Substitutions in a minibinder for the rat caspase-1 CARD

The binder covers a patch on the CARD domain of rat caspase-1 where a short loop joins two helices. Nonpolar side chains lie in and beside the loop, with charged residues on either flank. All structures and binding effects described here are computed predictions, and none has been measured.

Target sequence: MADKVLRAKRKQFINSVSVGTINGLLDELLEKRVLNQEEMDTIKLANITVMEKARDLCDHVTKKGPRASQMFITYICNEDCYLAEILELQS

Starting sequence of the 93-residue minibinder: SNFFSIKSPNSKKDLQIAFKQALKKMRKDGKEILPEVEEILKFIDNDEIMDKVAKIYKKEERFRKMTAKAIKEGSASAVLRVFLLILLKIKQQ

Here is the predicted structure of the unmutated complex.
């Protein structure tokens, strides 16, 4: 299930993701209504470092369950193939 | 051993000291603070904004509990997160 996959890849995601991909994920997940505006603002503006923002984003999506986690994974596979390769998401 | 001088901040001055100590620790540890957050953190020195921050902090127990926990754990980023969360609350009013 996608939330278990995301939980397993959590550390690698936090250590490897770019701010560009984080911002793209935030925009996509807001558009798809996985995140509401308050959640978006908190993740975007209440995290001091890139790694803390990545952690907050990843944990928030994982908690929302398998469907939200799958959307997250699908975005990475479609929009950041280098990160998708690092995370071993493409088989 | 804890770099925070105030265990339970309560006044505007206490909060400014705690937030500045947290920011200094983040920079000493080489933490890369996001540019947009750097701009927001300048408001720690803004007296009018800190009056509003202190008012909310004093009124809402959740922020006091979060700050006390963060100071106990020695977490500079968690202390600064309280400041940022209060500012978001002010913005959304």
């Amino acid at each position: 299930m996608a939330d278990k996959v995301l939980r397993a890849k959590r550390k690698q995601f936090i250590n490897s993701v770019s701010v560009g991909t984080i911002n793209g994920l935030l925009d996509e997940l807001l558009e798809k209504r996985v995140l509401n505006q308050e959640e978006m603002d908190t993740i975007k503006l209440a995290n001091i470092t890139v790694m803390e923002k990545a952690r907050d984003l990843c944990d928030h999506v994982t908690k929302k369950g398998p469907r939200a986690s799958q959307m997250f994974i699908t975005y990475i596979c479609n929009e950041d193939c280098y990160l998708a390769e690092i995370l071993e998401l493409q088989s | 051993s804890n770099f925070f001088s105030i265990k339970s901040p309560n006044s505007k001055k206490d909060l400014q000291i705690a937030f500045k100590q947290a920011l200094k620790k983040m920079r000493k540890d080489g933490k890369e603070i996001l540019p947009e957050v750097e701009e927001i953190l300048k408001f720690i020195d803004n007296d009018e904004i800190m009056d509003k921050v202190a008012k909310i902090y004093k009124k809402e127990e959740r922020f006091r509990k979060m700050t006390a926990k963060a100071i106990k754990e020695g977490s500079a980023s968690a202390v600064l997160r309280v400041f940022l969360l209060i500012l978001l609350k002010i913005k959304q009013q």

At the start, binder Leu34, in the loop before helix 2, forms a backbone-to-backbone hydrogen bond with target Ile48. Binder Met26, Ile33, Val37, Leu80 and Leu84 gather around that isoleucine, while helix 5 runs past target Ala46, Leu45 and Asp41. Every substitution is in the binder, and each variant is compared with the parent sequence, meaning the best design so far.

1. Would the L84Y variant hurt the binder's grip on the target? Result: Yes, it is predicted to weaken binding. Leu84 in binder helix 5 rests against target Ala46 and Ile48, whereas tyrosine only grazes target Lys44 and Leu45. The binder loop gains contacts, but binder Met26 loses target Ile48 and binder Leu85 loses target Ala46, suggesting that the bulky ring shifts the fit. Leu84 stays.

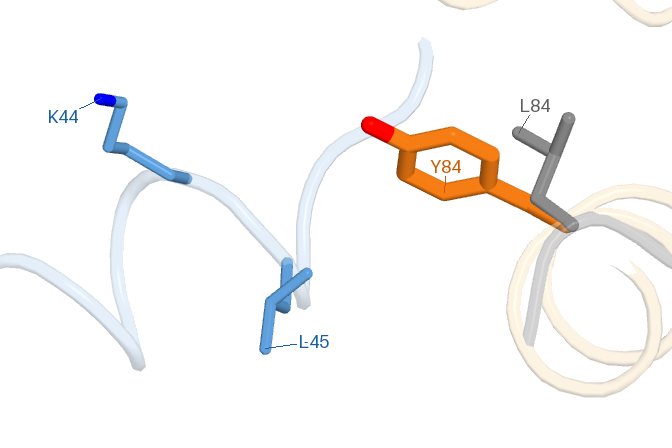
L84Y near target Lys44 and Leu45, with the old binder laid onto the new pose, the old side chain gray, the new one orange and target residues blue. Here and below, any dashes link polar atoms that lie close in one sampled model; only those that persist from model to model count as bonds in the text.

2. After L88I, does the binder bind the target more or less avidly? Result: Apparently neither; predicted binding looks unchanged. At this helix 5 position, isoleucine keeps leucine's contacts with target Asp41 and Leu45 and adds Ala46, while binder Lys91 gains a salt bridge to target Asp41. These additions bring no clear advantage here, so the parent sequence is kept.

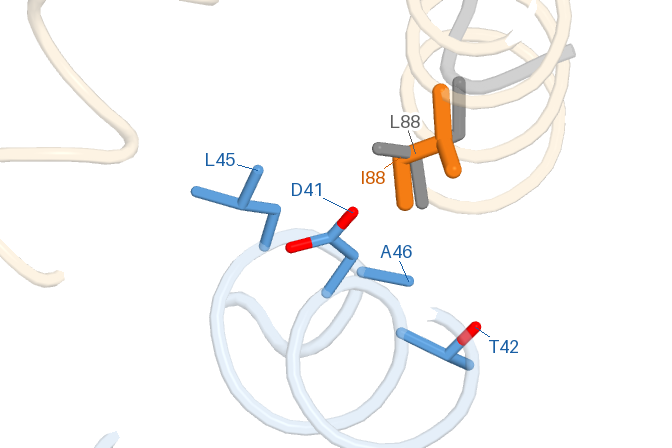
L88I beside target Asp41, Thr42, Leu45 and Ala46.

3. What happens to binding in the variant with L34D and N46D? Result: It is expected to stay put. In the binder loop, Asp34 gives up leucine's packing against target Ile48, Thr49 and Val50, but keeps the backbone hydrogen bond and forms a salt bridge with target Lys53. Binder Glu36 switches from that lysine to target Lys44. The new charge pairing may offset the lost packing. Binder loop position 46 has no lasting target contact either way. Neither substitution is kept.

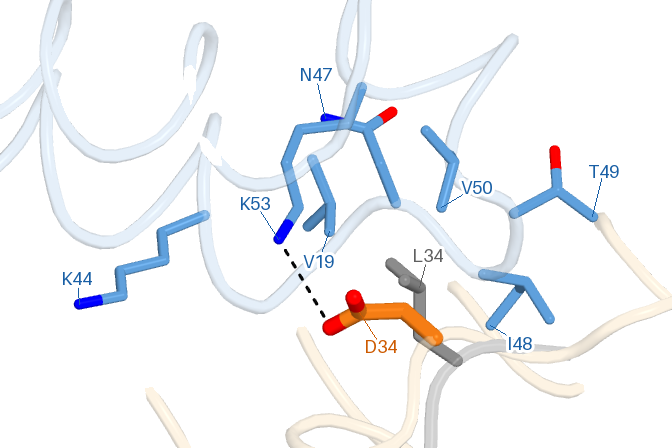
L34D among target Lys44, Ile48, Thr49, Val50 and Lys53.

4. Is L34K likely to be harmful to binding? Result: Yes, the predicted harm is large. Binder Leu34 supplies both packing and a backbone hydrogen bond at target Ile48. With lysine the binder cannot be placed reliably, so there are no new contacts to interpret. Repulsion from nearby target Lys53 is one plausible cause. Leu34 is retained.

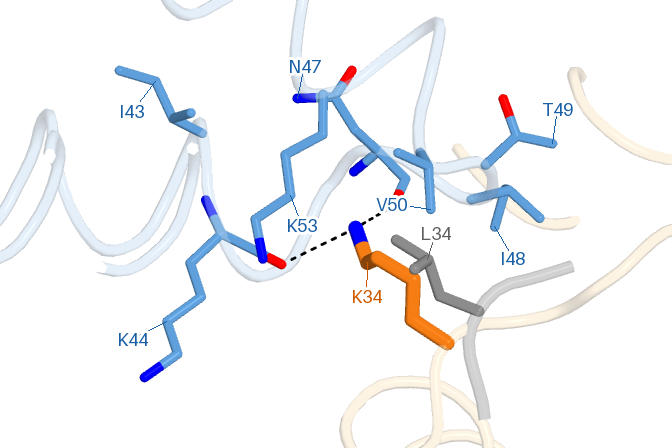
L34K with target Lys44, Ile48, Val50 and Lys53 among the residues nearby.

5. Consider L84R. Does it raise, lower, or preserve binding to the target? Result: It lowers predicted binding sharply. Binder Leu84 lies against the nonpolar side chains of target Ala46 and Ile48, and the arginine variant yields no trustworthy arrangement of the complex. Together with the tyrosine result, this suggests a site poorly suited to larger, more polar residues. The substitution is dropped.

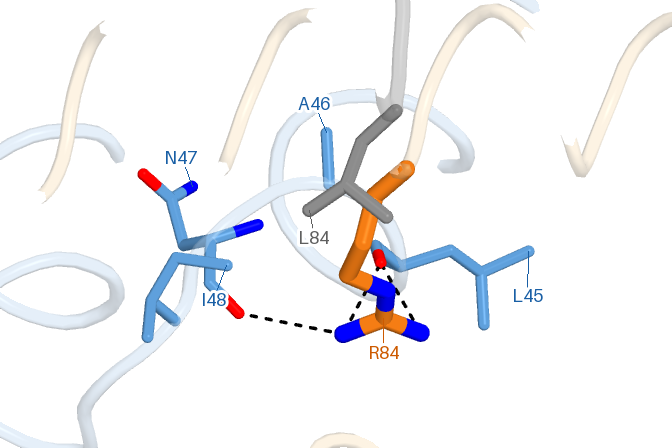
L84R beside target Leu45, Ala46, Asn47 and Ile48.

6. Would the L80V variant loosen the binder's grip? Result: Probably, though the predicted weakening is uncertain. Valine in binder helix 5 still touches target Ile48, as leucine does. Despite some gains elsewhere, binder Leu84 loses that isoleucine and binder Ser77 loses its hydrogen bond to target Glu52. The shorter side chain may seat the helix less well. Leu80 stays.

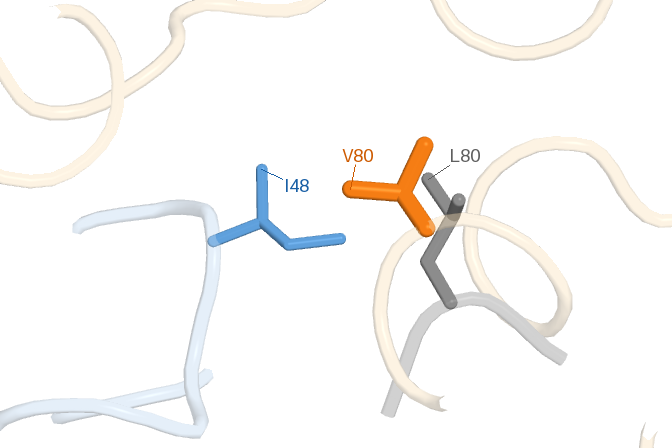
L80V next to target Ile48.

7. After L34H, does the binder hold the target more or less avidly? Result: Far less avidly, according to the prediction. No dependable binding geometry emerges to compare with the close fit of binder Leu34 on target Ile48, Thr49 and Val50. Histidine's polar ring may offer neither leucine's packing nor aspartate's attraction to target Lys53. The parent sequence stands.

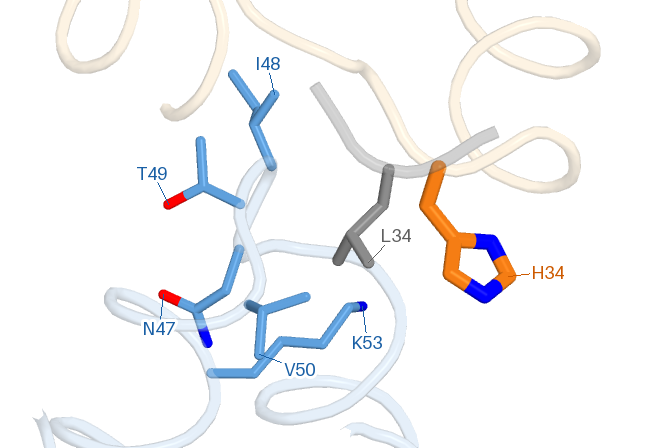
L34H near target Asn47, Ile48, Thr49, Val50 and Lys53.

8. What happens to binding in the E32V variant? Result: It is predicted to go up. Both glutamate and valine at this binder loop position merely brush target Ile48 and Thr49, so the contacts do not explain the gain. Removing a charge beside a nonpolar patch, or restricting the loop with a branched side chain, might help. E32V enters the parent sequence.

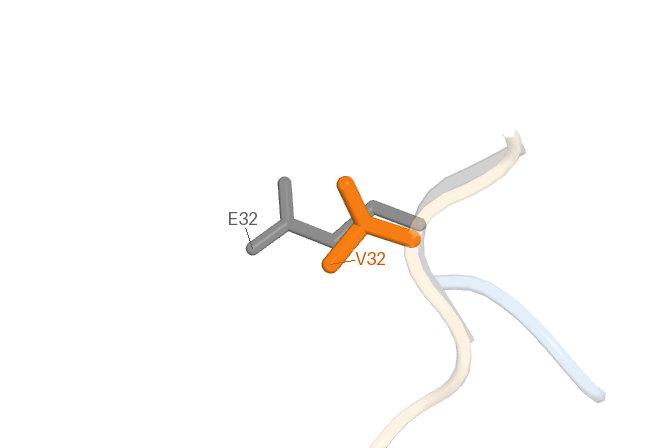
E32V, with no target residue close enough to be drawn.

9. Is Q92H likely to be harmful to binding? Result: No, it is predicted to be beneficial. Near the end of binder helix 5, Gln92 hardly reaches target Glu38 and Asp41. Histidine lies against both and hydrogen-bonds to Asp41, so its polar ring appears to suit this acidic edge. Binder Glu36 and Ile40 also meet target Leu45, and binder Leu34 reaches target Lys53. Q92H is carried forward.

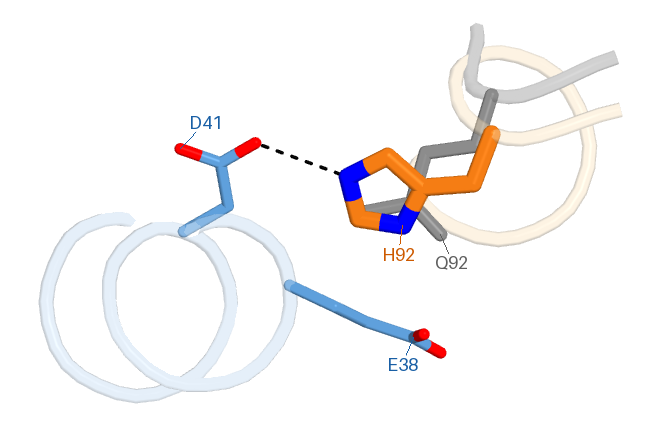
Q92H beside target Glu38 and Asp41.

10. Consider E38L. Does it raise, lower, or preserve binding? Result: It preserves computed binding. Position 38 in binder helix 2 makes no persistent target contact as glutamate or leucine, which probably explains why its chemistry matters little. Neighboring binder Val37 picks up target Leu45 without evident benefit. The substitution is not adopted.

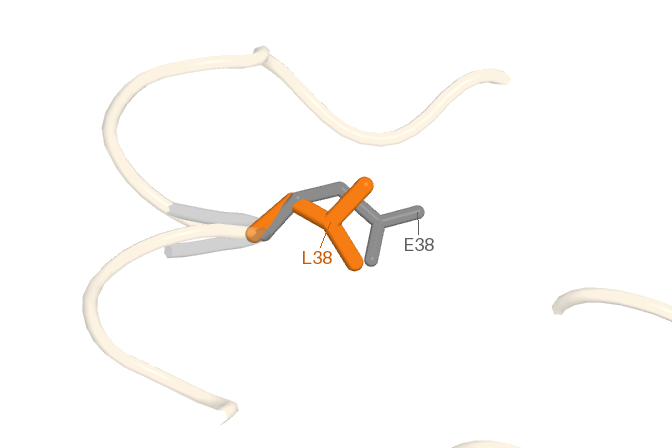
E38L, with no target residue near enough to appear.

11. Would the variant with K31V and L88I hurt the binder's grip? Result: No, a slight improvement is predicted. In the binder loop, Val31 grazes target Thr49, where lysine has no stable contact. Binder Ile88 keeps leucine's packing on target Asp41, Thr42 and Leu45 and adds Ala46, while binder His92 trades packing on target Asp41 for Gln37. This comparison cannot divide the credit between the substitutions. Both join the parent sequence.

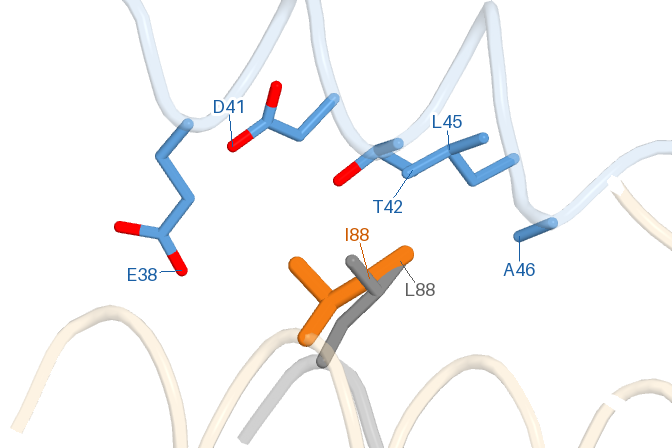
L88I with target Glu38, Asp41, Thr42, Leu45 and Ala46.

12. After V37I, does the binder bind more or less avidly? Result: Neither, it seems; modelled binding is about the same. Either side chain in binder helix 2 sits against target Leu45 and Ile48. The extra carbon seems tolerated but reaches no new partner, while binder Glu36 loses target Leu45 and binder Ile88 loses target Thr42. Val37 remains.

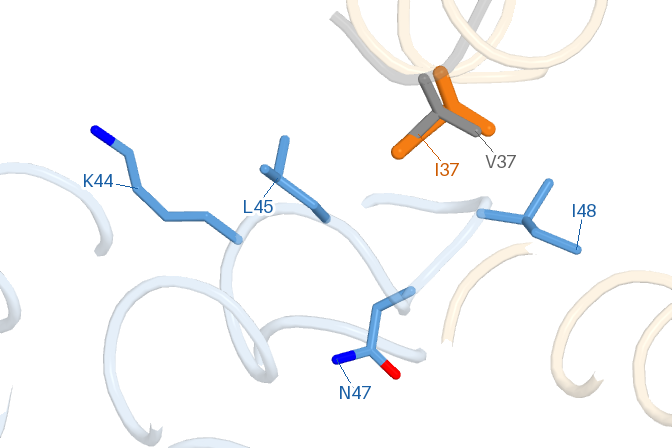
V37I near target Lys44, Leu45, Asn47 and Ile48.

13. What happens to binding in the I40Q variant? Result: It is expected to rise. Glutamine in binder helix 2 contacts target Leu45, just as isoleucine does. Elsewhere, binder Leu34 gains packing on target Val50 and binder Lys91 on target Asp41. The local contact does not explain the improvement, though a flexible polar side chain may let the wider interface settle. I40Q is carried forward.

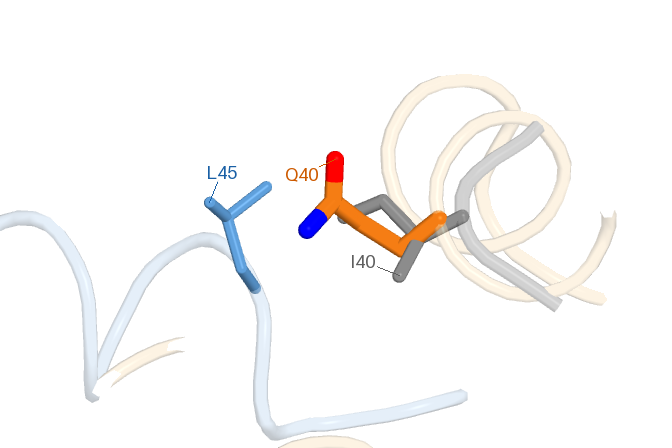
I40Q next to target Leu45.

14. Is L85V likely to be harmful to binding? Result: Yes, weaker binding is predicted. Leu85 in binder helix 5 packs against target Ala46, which valine scarcely reaches. Binder Ile88 also loses target Thr42, and binder Leu34 loses target Val50. Because alanine projects so little from the surface, covering it probably takes leucine's longer reach. Leu85 is kept.

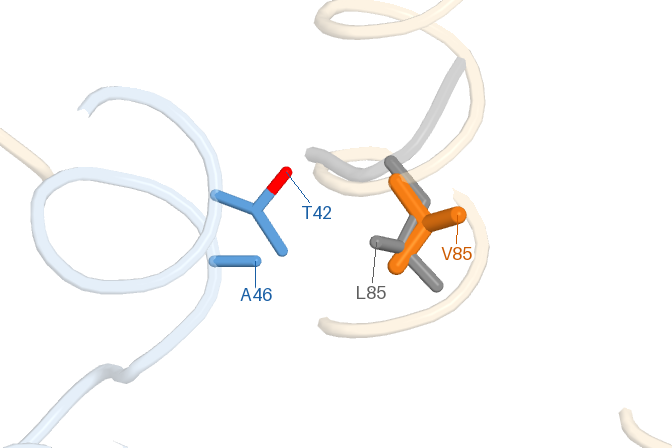
L85V beside target Thr42 and Ala46.

15. Consider V37F. Does it raise, lower, or preserve binding? Result: It greatly lowers predicted binding. Phenylalanine in binder helix 2 keeps valine's contacts with target Leu45 and Ile48 and adds Asn47. However, binder Leu34 loses its backbone hydrogen bond to target Ile48 and its packing on Ile48 and Thr49. The ring seems to wedge the binder and target loops apart, outweighing new contacts along helix 5. Val37 stays.

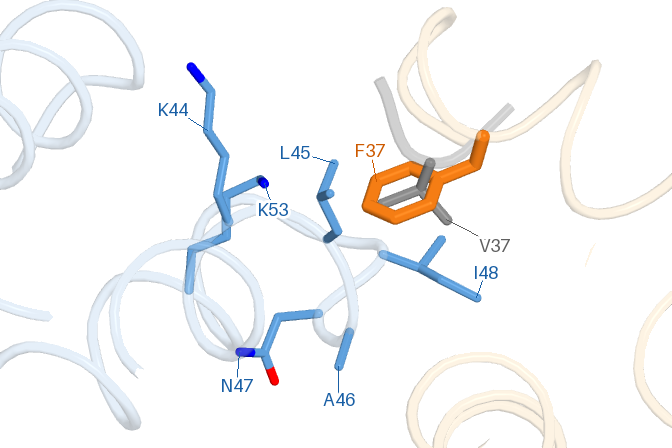
V37F among target Leu45, Asn47, Ile48 and their neighbors.

16. Would the variant with I71V and L84N hurt the binder's grip? Result: Yes, it is expected to weaken binding. Position 71 in binder helix 4 has no sustained target contact before or after. Binder Leu84 touches target Ala46, while asparagine packs against Leu45 and Ala46 and hydrogen-bonds to their backbone. Yet binder Leu34 again loses its backbone bond and its packing on target Ile48 and Thr49. L84N is the likelier cause, although an effect of I71V cannot be excluded. Neither is kept.

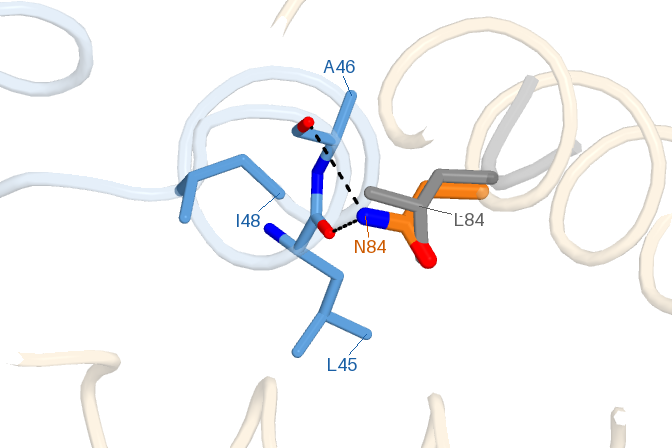
L84N beside target Leu45, Ala46 and Ile48.

17. After Q16R, does the binder bind more or less avidly? Result: Apparently neither; computed binding holds steady. Neither glutamine nor arginine at this helix 1 position engages the target consistently, so the added charge presumably lacks a partner. Binder Arg81 gains packing on target Ala46, while binder Lys91 loses packing on target Asp41. The parent sequence is unchanged.

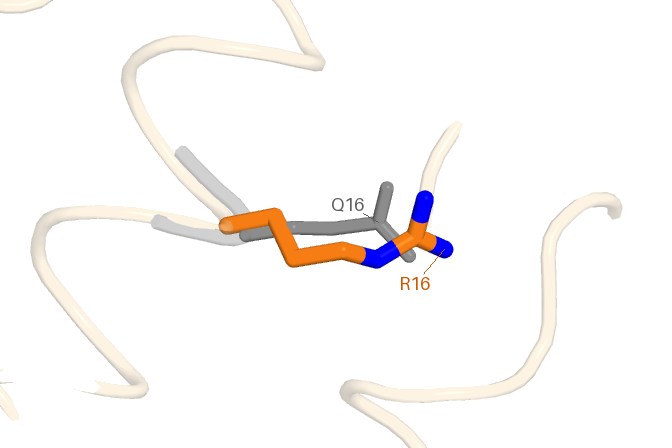
Q16R, with no target residue within drawing range.

18. What happens to binding in the I88L variant? Result: It is predicted to go down. Restoring leucine in binder helix 5 keeps target Asp41 and Leu45 but gives up Thr42 and Ala46. Binder Leu85 also loses target Ala46, and binder Gln40 loses target Leu45. This isolates a benefit of isoleucine in the current parent sequence. Since the exchange is neutral in variant 2, its value seems to depend on the other substitutions present. Ile88 is retained.

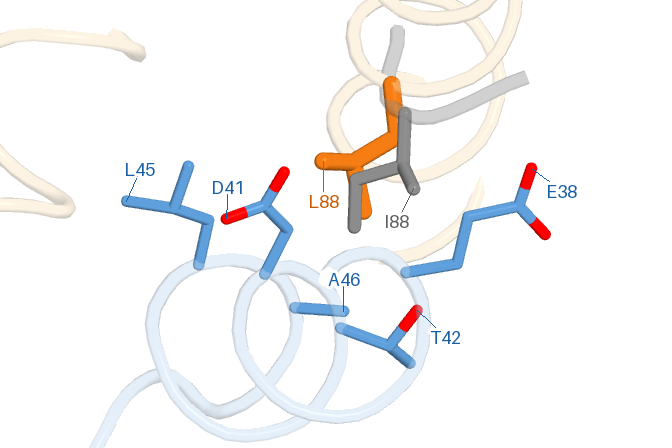
I88L near target Glu38, Asp41, Thr42, Leu45 and Ala46.

The best design overall is variant 13, which carries K31V, E32V, I40Q, L88I and Q92H. It is predicted to bind far better than the starting sequence, and its interface is modelled with confidence.

Final sequence: SNFFSIKSPNSKKDLQIAFKQALKKMRKDGVVILPEVEEQLKFIDNDEIMDKVAKIYKKEERFRKMTAKAIKEGSASAVLRVFLLILIKIKHQ

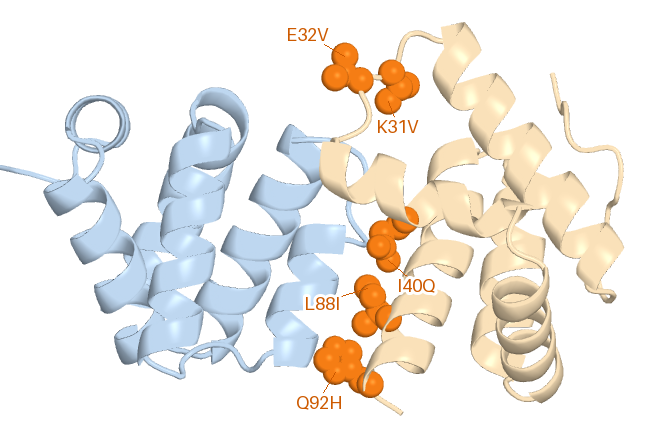
The whole final complex, with the target pale blue, the binder pale orange and the side chains that differ from the start as orange spheres.

The predictions favor a binder that surrounds target Ile48 with medium-sized nonpolar side chains, here Met26, Ile33, Leu34, Val37 and Leu80, and keeps the backbone hydrogen bond from position 34. Leucine suits that position, and aspartate appears tolerable, perhaps by pairing with target Lys53. Binder position 37 accepts valine or isoleucine. Nearby, valine is favored at 32 and glutamine at 40, for reasons the contacts leave open.

Along binder helix 5, the predictions favor leucines at 84 and 85 over target Ala46, isoleucine at 88 in the final setting, and histidine at 92 against target Glu38 and Asp41. Salt bridges from binder Glu36, Arg81 and Lys91 to target Lys53, Glu52 and Asp41, respectively, border the patch, though no variant tests them directly.

The binder residues to avoid are lysine or histidine at 34, phenylalanine at 37, tyrosine, arginine and probably asparagine at 84, and valine at 85 and probably at 80. Extra contacts are not expected to pay when they cost the fit around the target's loop.